# Nanobody mutations at the surface of a bacterial peptidyl-prolyl isomerase

The nanobody covered an aromatic-lined pocket on a bacterial peptidyl-prolyl cis-trans isomerase, along with the charged and glycine-rich loops around its rim. All structures and effects on binding described here were computed, and none was tested by experiment.

Target sequence: MKYTVLKEGIGTDIKAGDQASVHYIGWLKDNGNLFDSSRQRGNPFVFPVGAGRVIRGWDIGVDMMKVGGHWIFILPPELAYGQRGAGGDIPPGATLVFDVEVLGIQ

Starting nanobody: QVQLQESGGGLVQAGGSLRLSCAASERTLDNYTVGWFRQGPGKEREFAAAINGSGGRTYYADSVKGRFTISRDNDKNTVYLQMNSLKPDDTAVYYCAAAYSFAGIIYRRVEEYEYWGQGTQVTVSS

Predicted starting complex, target first:
């Protein structure tokens, strides 16, 4: 996967088992179509890092961040939903882009 | 551990209505997509409807769209399937299932759901 650091953050390092609180925006790389945004919903997303509750690219990527960090991830299909895709939003073989900001650990 | 219990099944005349409930114990459904699947006589289990963990997005199979409505009540930790204009072809065992929500995606395949209820029978007579 590829990533760009917009803001490194100065808070606690994220580690496996943390309940990370994030804001994110996700879109398809090929056409820019947005498939989700926690910012549009107005509520942060909270998940256990490294627990397989999110796609593989998120468990790897968020584990590298610090609280206050703001990164963009480009996730190839093998770190996302593969050739099967998901739902009506993620086509087969899709590369996903995520803008992720870690707000805290709960 | 998420334990799911369906209720509300039964016998109903064609054109009638039923409301199914899927209640969770031990853990809240707040961060789970909940789906309803059904299995008719001699058929494979098929997707009917789902609602994402934030409760904003729903998705329906073409065969039930316009007749079924899925909703959730997070205070009661329960998901409902309102079934209207029932037809004999709707006769099936109905299962609720849950999968951890990620990125607002509505899962539609059986293998994508981690937790399953035991099912409730719905029988629609002519």
């Amino acid at each position: 996967m590829k990533y760009t650091v917009l803001k490194e953050g100065i808070g606690t390092d994220i580690k496996a088992g943390d309940q990370a609180s994030v804001h994110y925006i996700g879109w398809l790389k090929d056409n820019g179509n947005l498939f989700d945004s926690s910012r549009q919903r107005g509520n942060p997303f909270v998940f256990p890092v490294g627990a397989g509750r999110v796609i593989r690219g998120w468990d790897i990527g968020v584990d590298m961040m610090k609280v206050g960090g703001h990164w963009i991830f480009i996730l190839p299909p093998e770190l996302a939903y593969g050739q099967r895709g998901a739902g009506g939003d993620i086509p087969p073989g899709a590369t996903l882009v995520f803008d992720v900001e870690v707000l805290g650990i709960q | 551990q998420v334990q799911l219990q369906e209720s509300g099944g039964g016998l109903v005349q064609a054109g009638g209505s039923l409301r199914l409930s899927c209640a969770a114990s031990e853990r809240t459904l707040d961060n789970y997509t909940v789906g309803w699947f059904r299995q008719g006589p001699g058929k494979e289990r098929e997707f009917a409807a789902a609602i994402n963990g934030s409760g904003g997005r729903t998705y329906y199979a073409d065969s039930v769209k316009g007749r079924f409505t899925i909703s959730r009540d997070n205070d009661k930790n329960t998901v409902y399937l309102q079934m209207n204009s029932l037809k004999p072809d709707d006769t099936a065992v109905y299962y609720c299932a849950a999968a951890y929500s990620f990125a607002g995606i509505i899962y539609r395949r059986v293998e994508e759901y981690e937790y399953w209820g035991q099912g409730t029978q719905v029988t629609v007579s002519s």

Residues are numbered sequentially along each chain, without an antibody numbering scheme. Each step mutated the binder and was compared with the parent sequence, meaning the best design up to that point.

## 1. G56D

Binder G56, in CDR2, had no stable contact with the target. Aspartate here increased predicted affinity and entered the parent sequence. It only grazed target R41, but a negative charge near that arginine plausibly helped. Binder R27 also no longer sat close to the like-charged target R53.

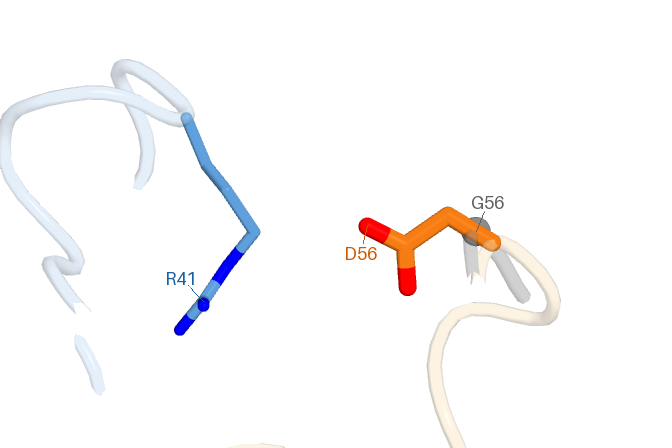
G56D beside target R41, with the old residue in gray, the new one in orange and the target in blue. Each close-up shows one of several predicted models, with close polar atoms joined by dashes; the text counts only contacts that most of the models share.

## 2. S54A

Nearby, binder S54 likewise lacked a steady partner. Changing it to alanine left predicted affinity about the same, and the parent was retained. The methyl group brushed target R41, apparently too lightly to matter.

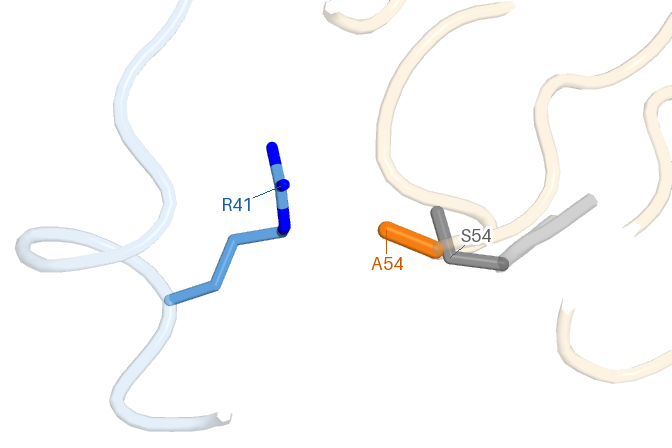
S54A with target R41.

## 3. G104S

In CDR3, binder G104 formed a backbone hydrogen bond to target D36. Serine was computed to be highly unfavorable and was discarded. The variant could not be placed reliably on the target, perhaps because this position needs glycine's small size or backbone freedom.

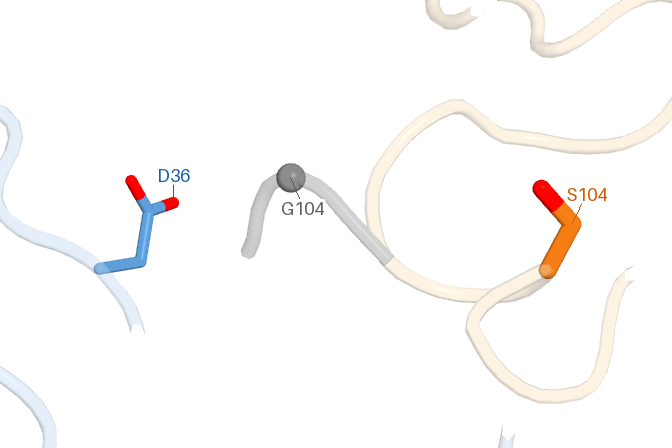
G104S overlaid on the parent's pose, with target D36.

## 4. R108L/Y115M

These CDR3 mutations replaced R108, which lay against target G87, and Y115, which skimmed target R53. Together they were expected to hurt binding and were dropped. Leucine kept the G87 contact, methionine found no stable partner, and binder Y107 lost its hydrogen bond to target Y81. Neither mutation could be blamed individually.

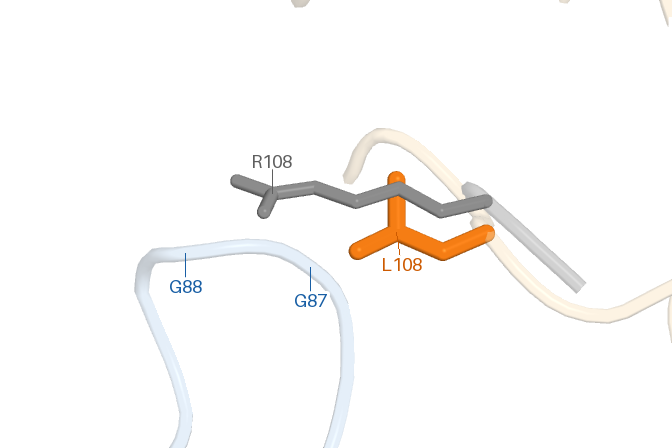
R108L with target G87 and G88.

## 5. Y107F

Binder Y107, in CDR3, was hydrogen-bonded to target Y81. Predicted affinity decreased with phenylalanine, so tyrosine stayed. Without the hydroxyl, the ring made only a faint contact with target A86, and the missing bond probably contributed to the decrease.

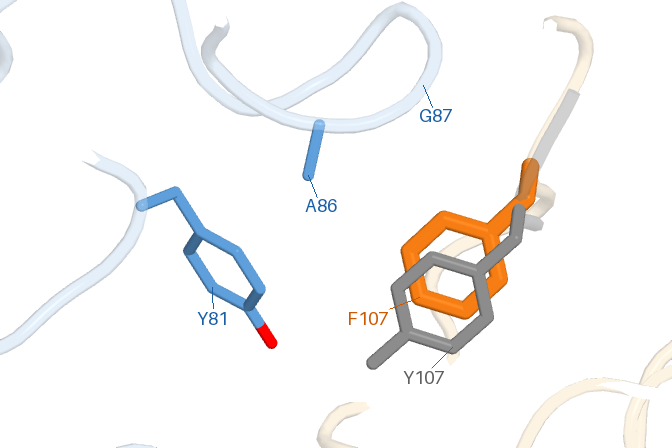
Y107F with target Y81, A86 and G87.

## 6. S101A

Binder S101, in CDR3, made only marginal contact with target F45. Alanine was computed to be unfavorable and was not kept. Its binding mode was uncertain, and the serine's slight contact did not explain the result.

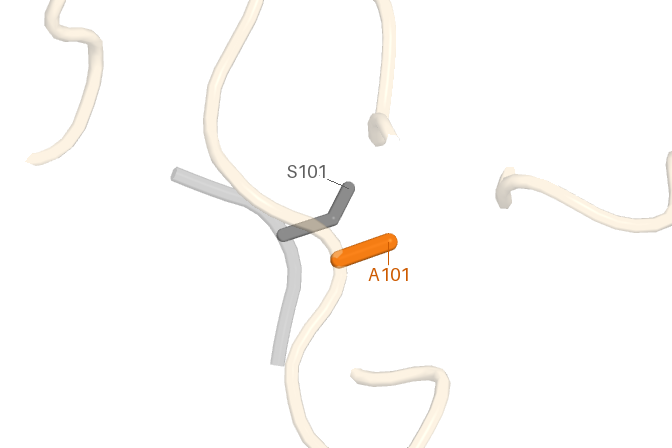
Close-up of S101A, with no target residue near enough to be drawn.

## 7. F102W

Binder F102 reached from CDR3 into the pocket, among target F45, V54, I55, W58, Y81 and F98. Tryptophan sharply decreased predicted affinity and was rejected. No dependable complex emerged, suggesting that the larger indole did not fit the cavity.

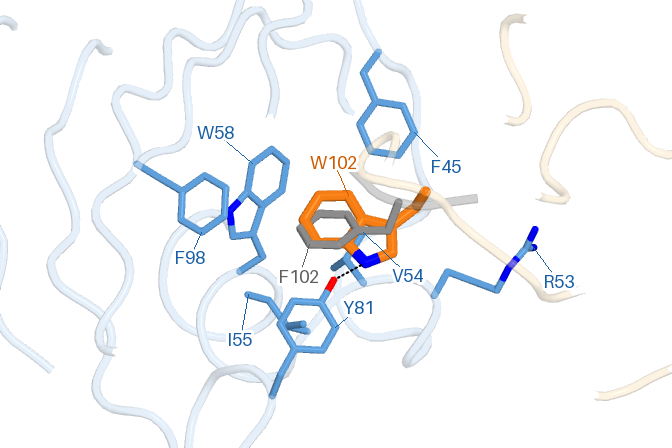
F102W among target F45, R53, V54, I55, W58, Y81 and F98.

## 8. Y100F

Binder Y100, in CDR3, rested against target F45 and R53 and hydrogen-bonded to the backbone of target V46. Phenylalanine produced a large increase in predicted affinity and joined the parent sequence. The ring gave up the hydrogen bond, kept its packing and also reached target F47, while binder Y107 settled against target Y81. Removing the hydroxyl may have let the ring seat better on this largely nonpolar patch.

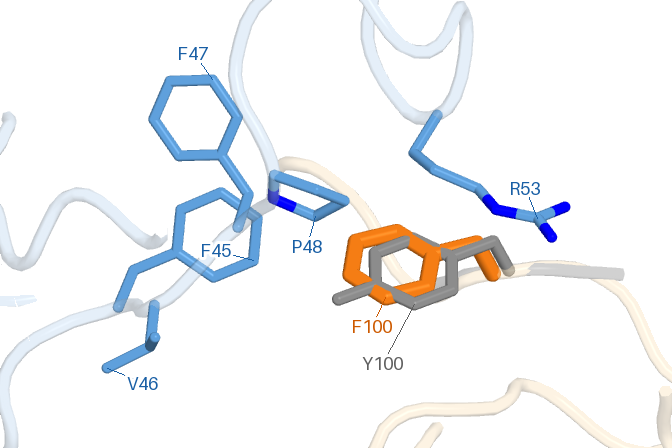
Y100F with target F45, V46, F47, P48 and R53.

## 9. S54A/F102L

This step changed binder S54, now just touching target R41, and the pocket residue F102. The pair was expected to hurt binding, and the parent stood. Alanine packed against R41. Leucine met target Y24, F45, W58 and F98 but lost V54, I55 and Y81, suggesting an incompletely filled pocket.

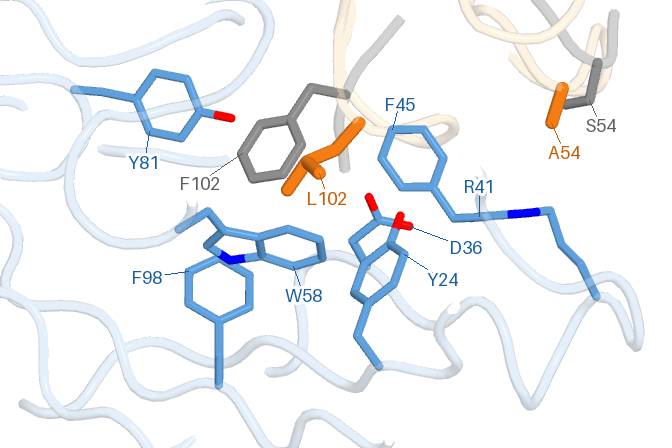
S54A/F102L with target Y24, R41, F45, W58, Y81 and F98.

## 10. F102L

Here leucine alone replaced the binder phenylalanine in the aromatic pocket. Predicted affinity decreased steeply, and F102 was retained. Leucine again missed target V54, I55 and Y81, and the hydrogen bond from binder Y107 to Y81 disappeared. With tryptophan also disfavored, the pocket seemed matched to a phenyl ring. The milder loss in step 9 suggested that S54A had partly compensated.

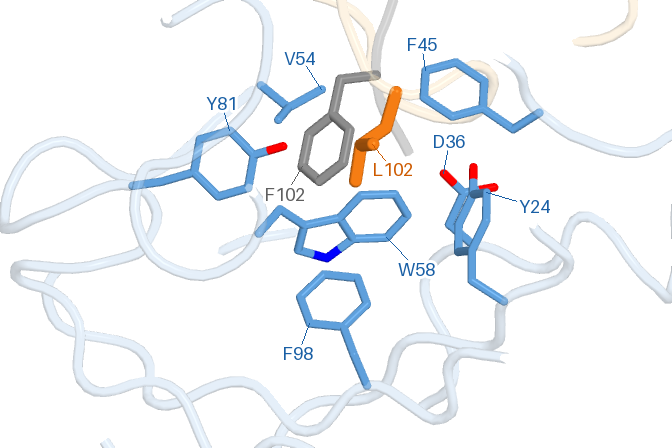
F102L with target Y24, F45, V54, W58, Y81 and F98.

## 11. E111Q/E112Q

In CDR3, binder E111 formed a salt bridge with target R84, and E112 lightly touched target G85 and A86. Neutralizing both was computed to be strongly unfavorable and was not pursued. The model gave no trustworthy placement. Loss of the salt bridge was a plausible cause, although the mutations were not tested separately.

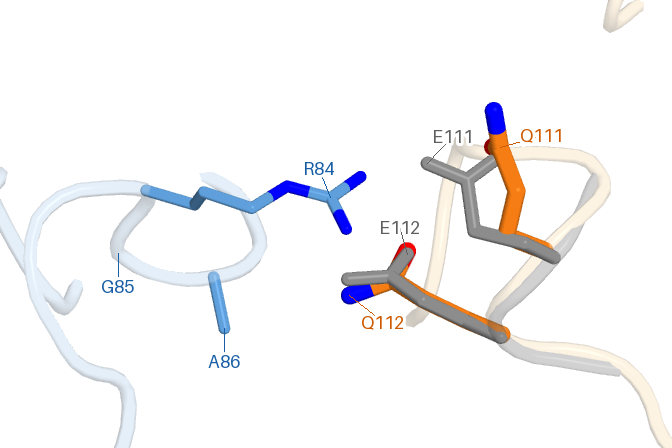
E111Q/E112Q overlaid on the parent's pose, with target R84, G85 and A86.

## 12. Y107W

Binder Y107 now lay against target Y81 and A86 and still hydrogen-bonded to Y81. Tryptophan was expected to hurt binding substantially and was set aside. It kept only the packing with Y81, while binder I105 lost contact with that residue and binder R109 lost its hydrogen bonds to the target backbone at R84 and G85. The bulkier ring probably displaced its neighbors.

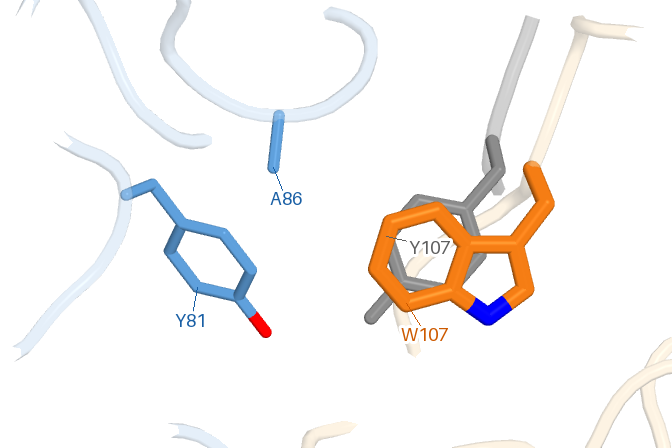
Y107W with target Y81 and A86.

## 13. S54A/A103Q

Binder S54 grazed target R41, and A103, in CDR3, sat against target F35. Mutating both increased predicted affinity, and both were carried forward. Q103 lay along target S38, R41 and F45, hydrogen-bonded to the backbone of target N43 and P44, and used its own backbone to bond to target Y24. Binder A54 packed against R41, D56 formed a salt bridge with it, and N31 engaged target F45 and V46. These gains apparently outweighed the loss of Y107's hydrogen bond and of I105's packing with target Y81 and A86. A103Q was never tested alone, so the credit belonged to the pair.

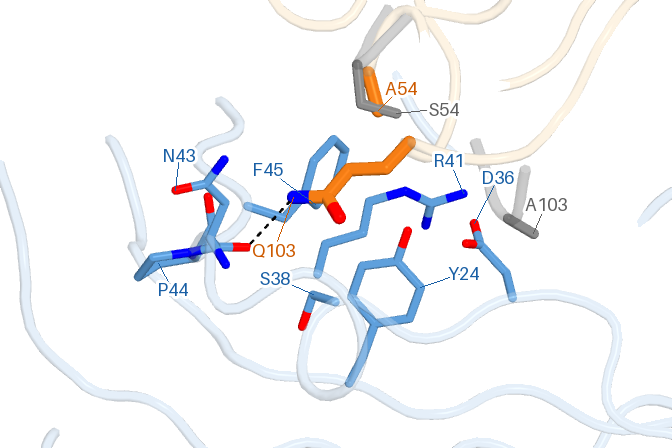
S54A/A103Q, with the previous binder overlaid on the new pose, near target Y24, S38, R41, N43, P44 and F45.

## 14. S101D

Binder S101 still made only glancing contact with target F45. Aspartate caused a large decrease in predicted affinity and was discarded, and the complex could not be modeled with confidence. Since alanine was also disfavored, serine may have supported the shape of CDR3, though the contacts did not establish this.

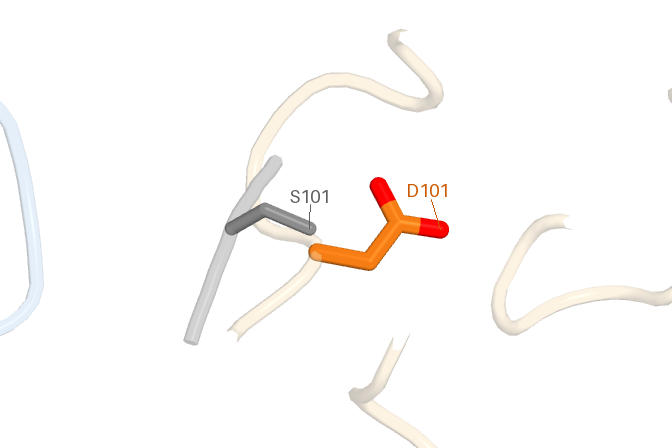
Close-up of S101D, with no target residue within drawing range.

## 15. Q103N

Binder Q103 touched target Y24, S38, R41, N43, P44 and F45. Shortening it to asparagine was computed to be very unfavorable, so glutamine remained. Asparagine only skimmed target Y24, D36, R41 and F45, without the hydrogen bonds. The amide apparently needed glutamine's extra methylene to reach the target backbone.

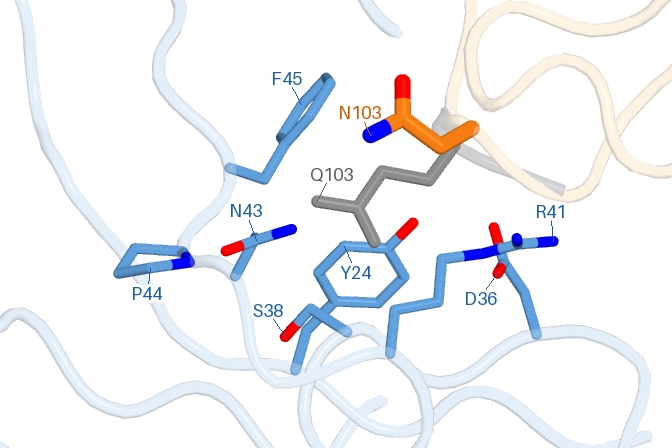
Q103N with target Y24, D36, S38, R41, N43, P44 and F45.

## 16. R109M

Binder R109, in CDR3, lay against target R84 and hydrogen-bonded to its backbone, despite their like charges. Predicted affinity decreased with methionine, and the parent was kept. Methionine made no lasting target contact, so the arginine's bond and packing seemed to be worth more than relief from repulsion.

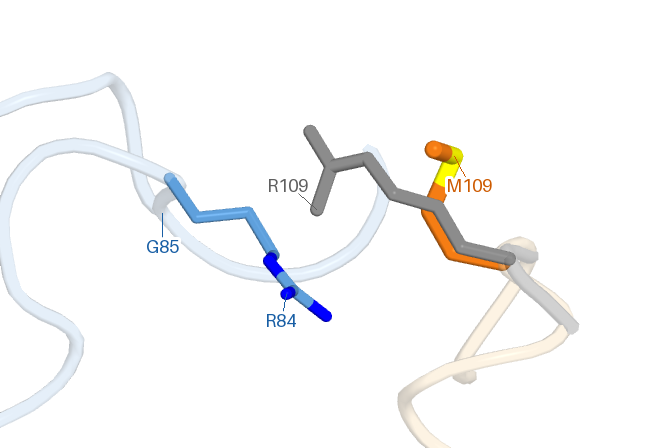
R109M with target R84 and G85.

## 17. D56E/I105T

Binder D56 formed a salt bridge with target R41, and I105, in CDR3, rested against target F35. The double mutation was expected to hurt binding severely and was rejected. Its position on the target was unresolved. A longer acid might have misaligned the salt bridge, or threonine might have weakened the nonpolar contact, but the effects could not be separated.

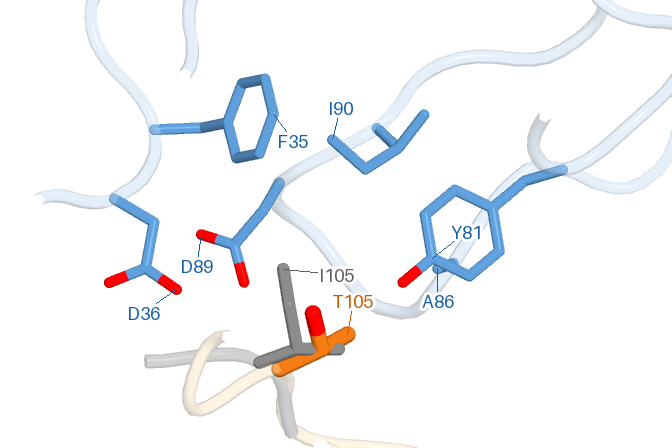
I105T overlaid on the parent's pose, with target F35, D36, Y81, A86, D89 and I90.

## Final design and target preferences

The best design came from step 13 and carried S54A/G56D/Y100F/A103Q. Its predicted affinity was far higher than that of the starting nanobody, and its interface was modeled with confidence.

Final nanobody: QVQLQESGGGLVQAGGSLRLSCAASERTLDNYTVGWFRQGPGKEREFAAAINGAGDRTYYADSVKGRFTISRDNDKNTVYLQMNSLKPDDTAVYYCAAAFSFQGIIYRRVEEYEYWGQGTQVTVSS

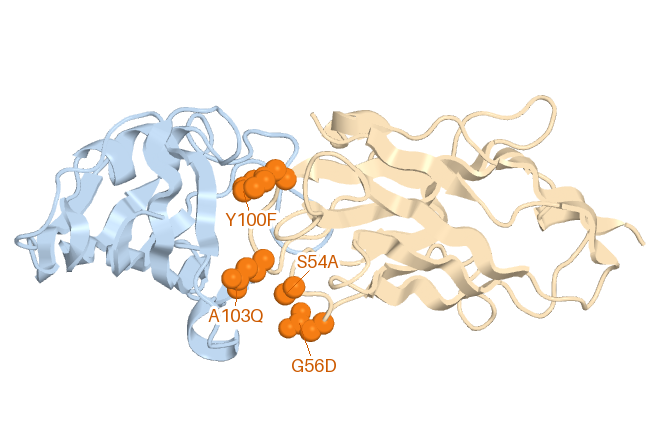
The final complex, with the target in pale blue, the binder in pale orange and side chains that differ from the start as orange spheres.

The predictions favored a compact CDR3 core: phenylalanine at binder position 102 in the aromatic pocket, another at 100 against target F45, F47 and R53, glutamine at 103 reaching the target backbone at N43 and P44, and glycine at 104 beside target D36. Serine at 101 and tyrosine at 107 were preferred to the alternatives tried.

Around the rim, the models favored acids facing the target's arginines, with binder D56 at R41 and E111 at R84. Binder A54 beside target R41 and R109 along target R84 added packing. Salt bridges from binder E114 to target R53 and from binder R57 to target D89 persisted but were not tested.

The predictions argued against enlarging binder positions 102, 104 or 107, shortening 102 or 103, neutralizing E111 and E112 together, or replacing R109 with methionine.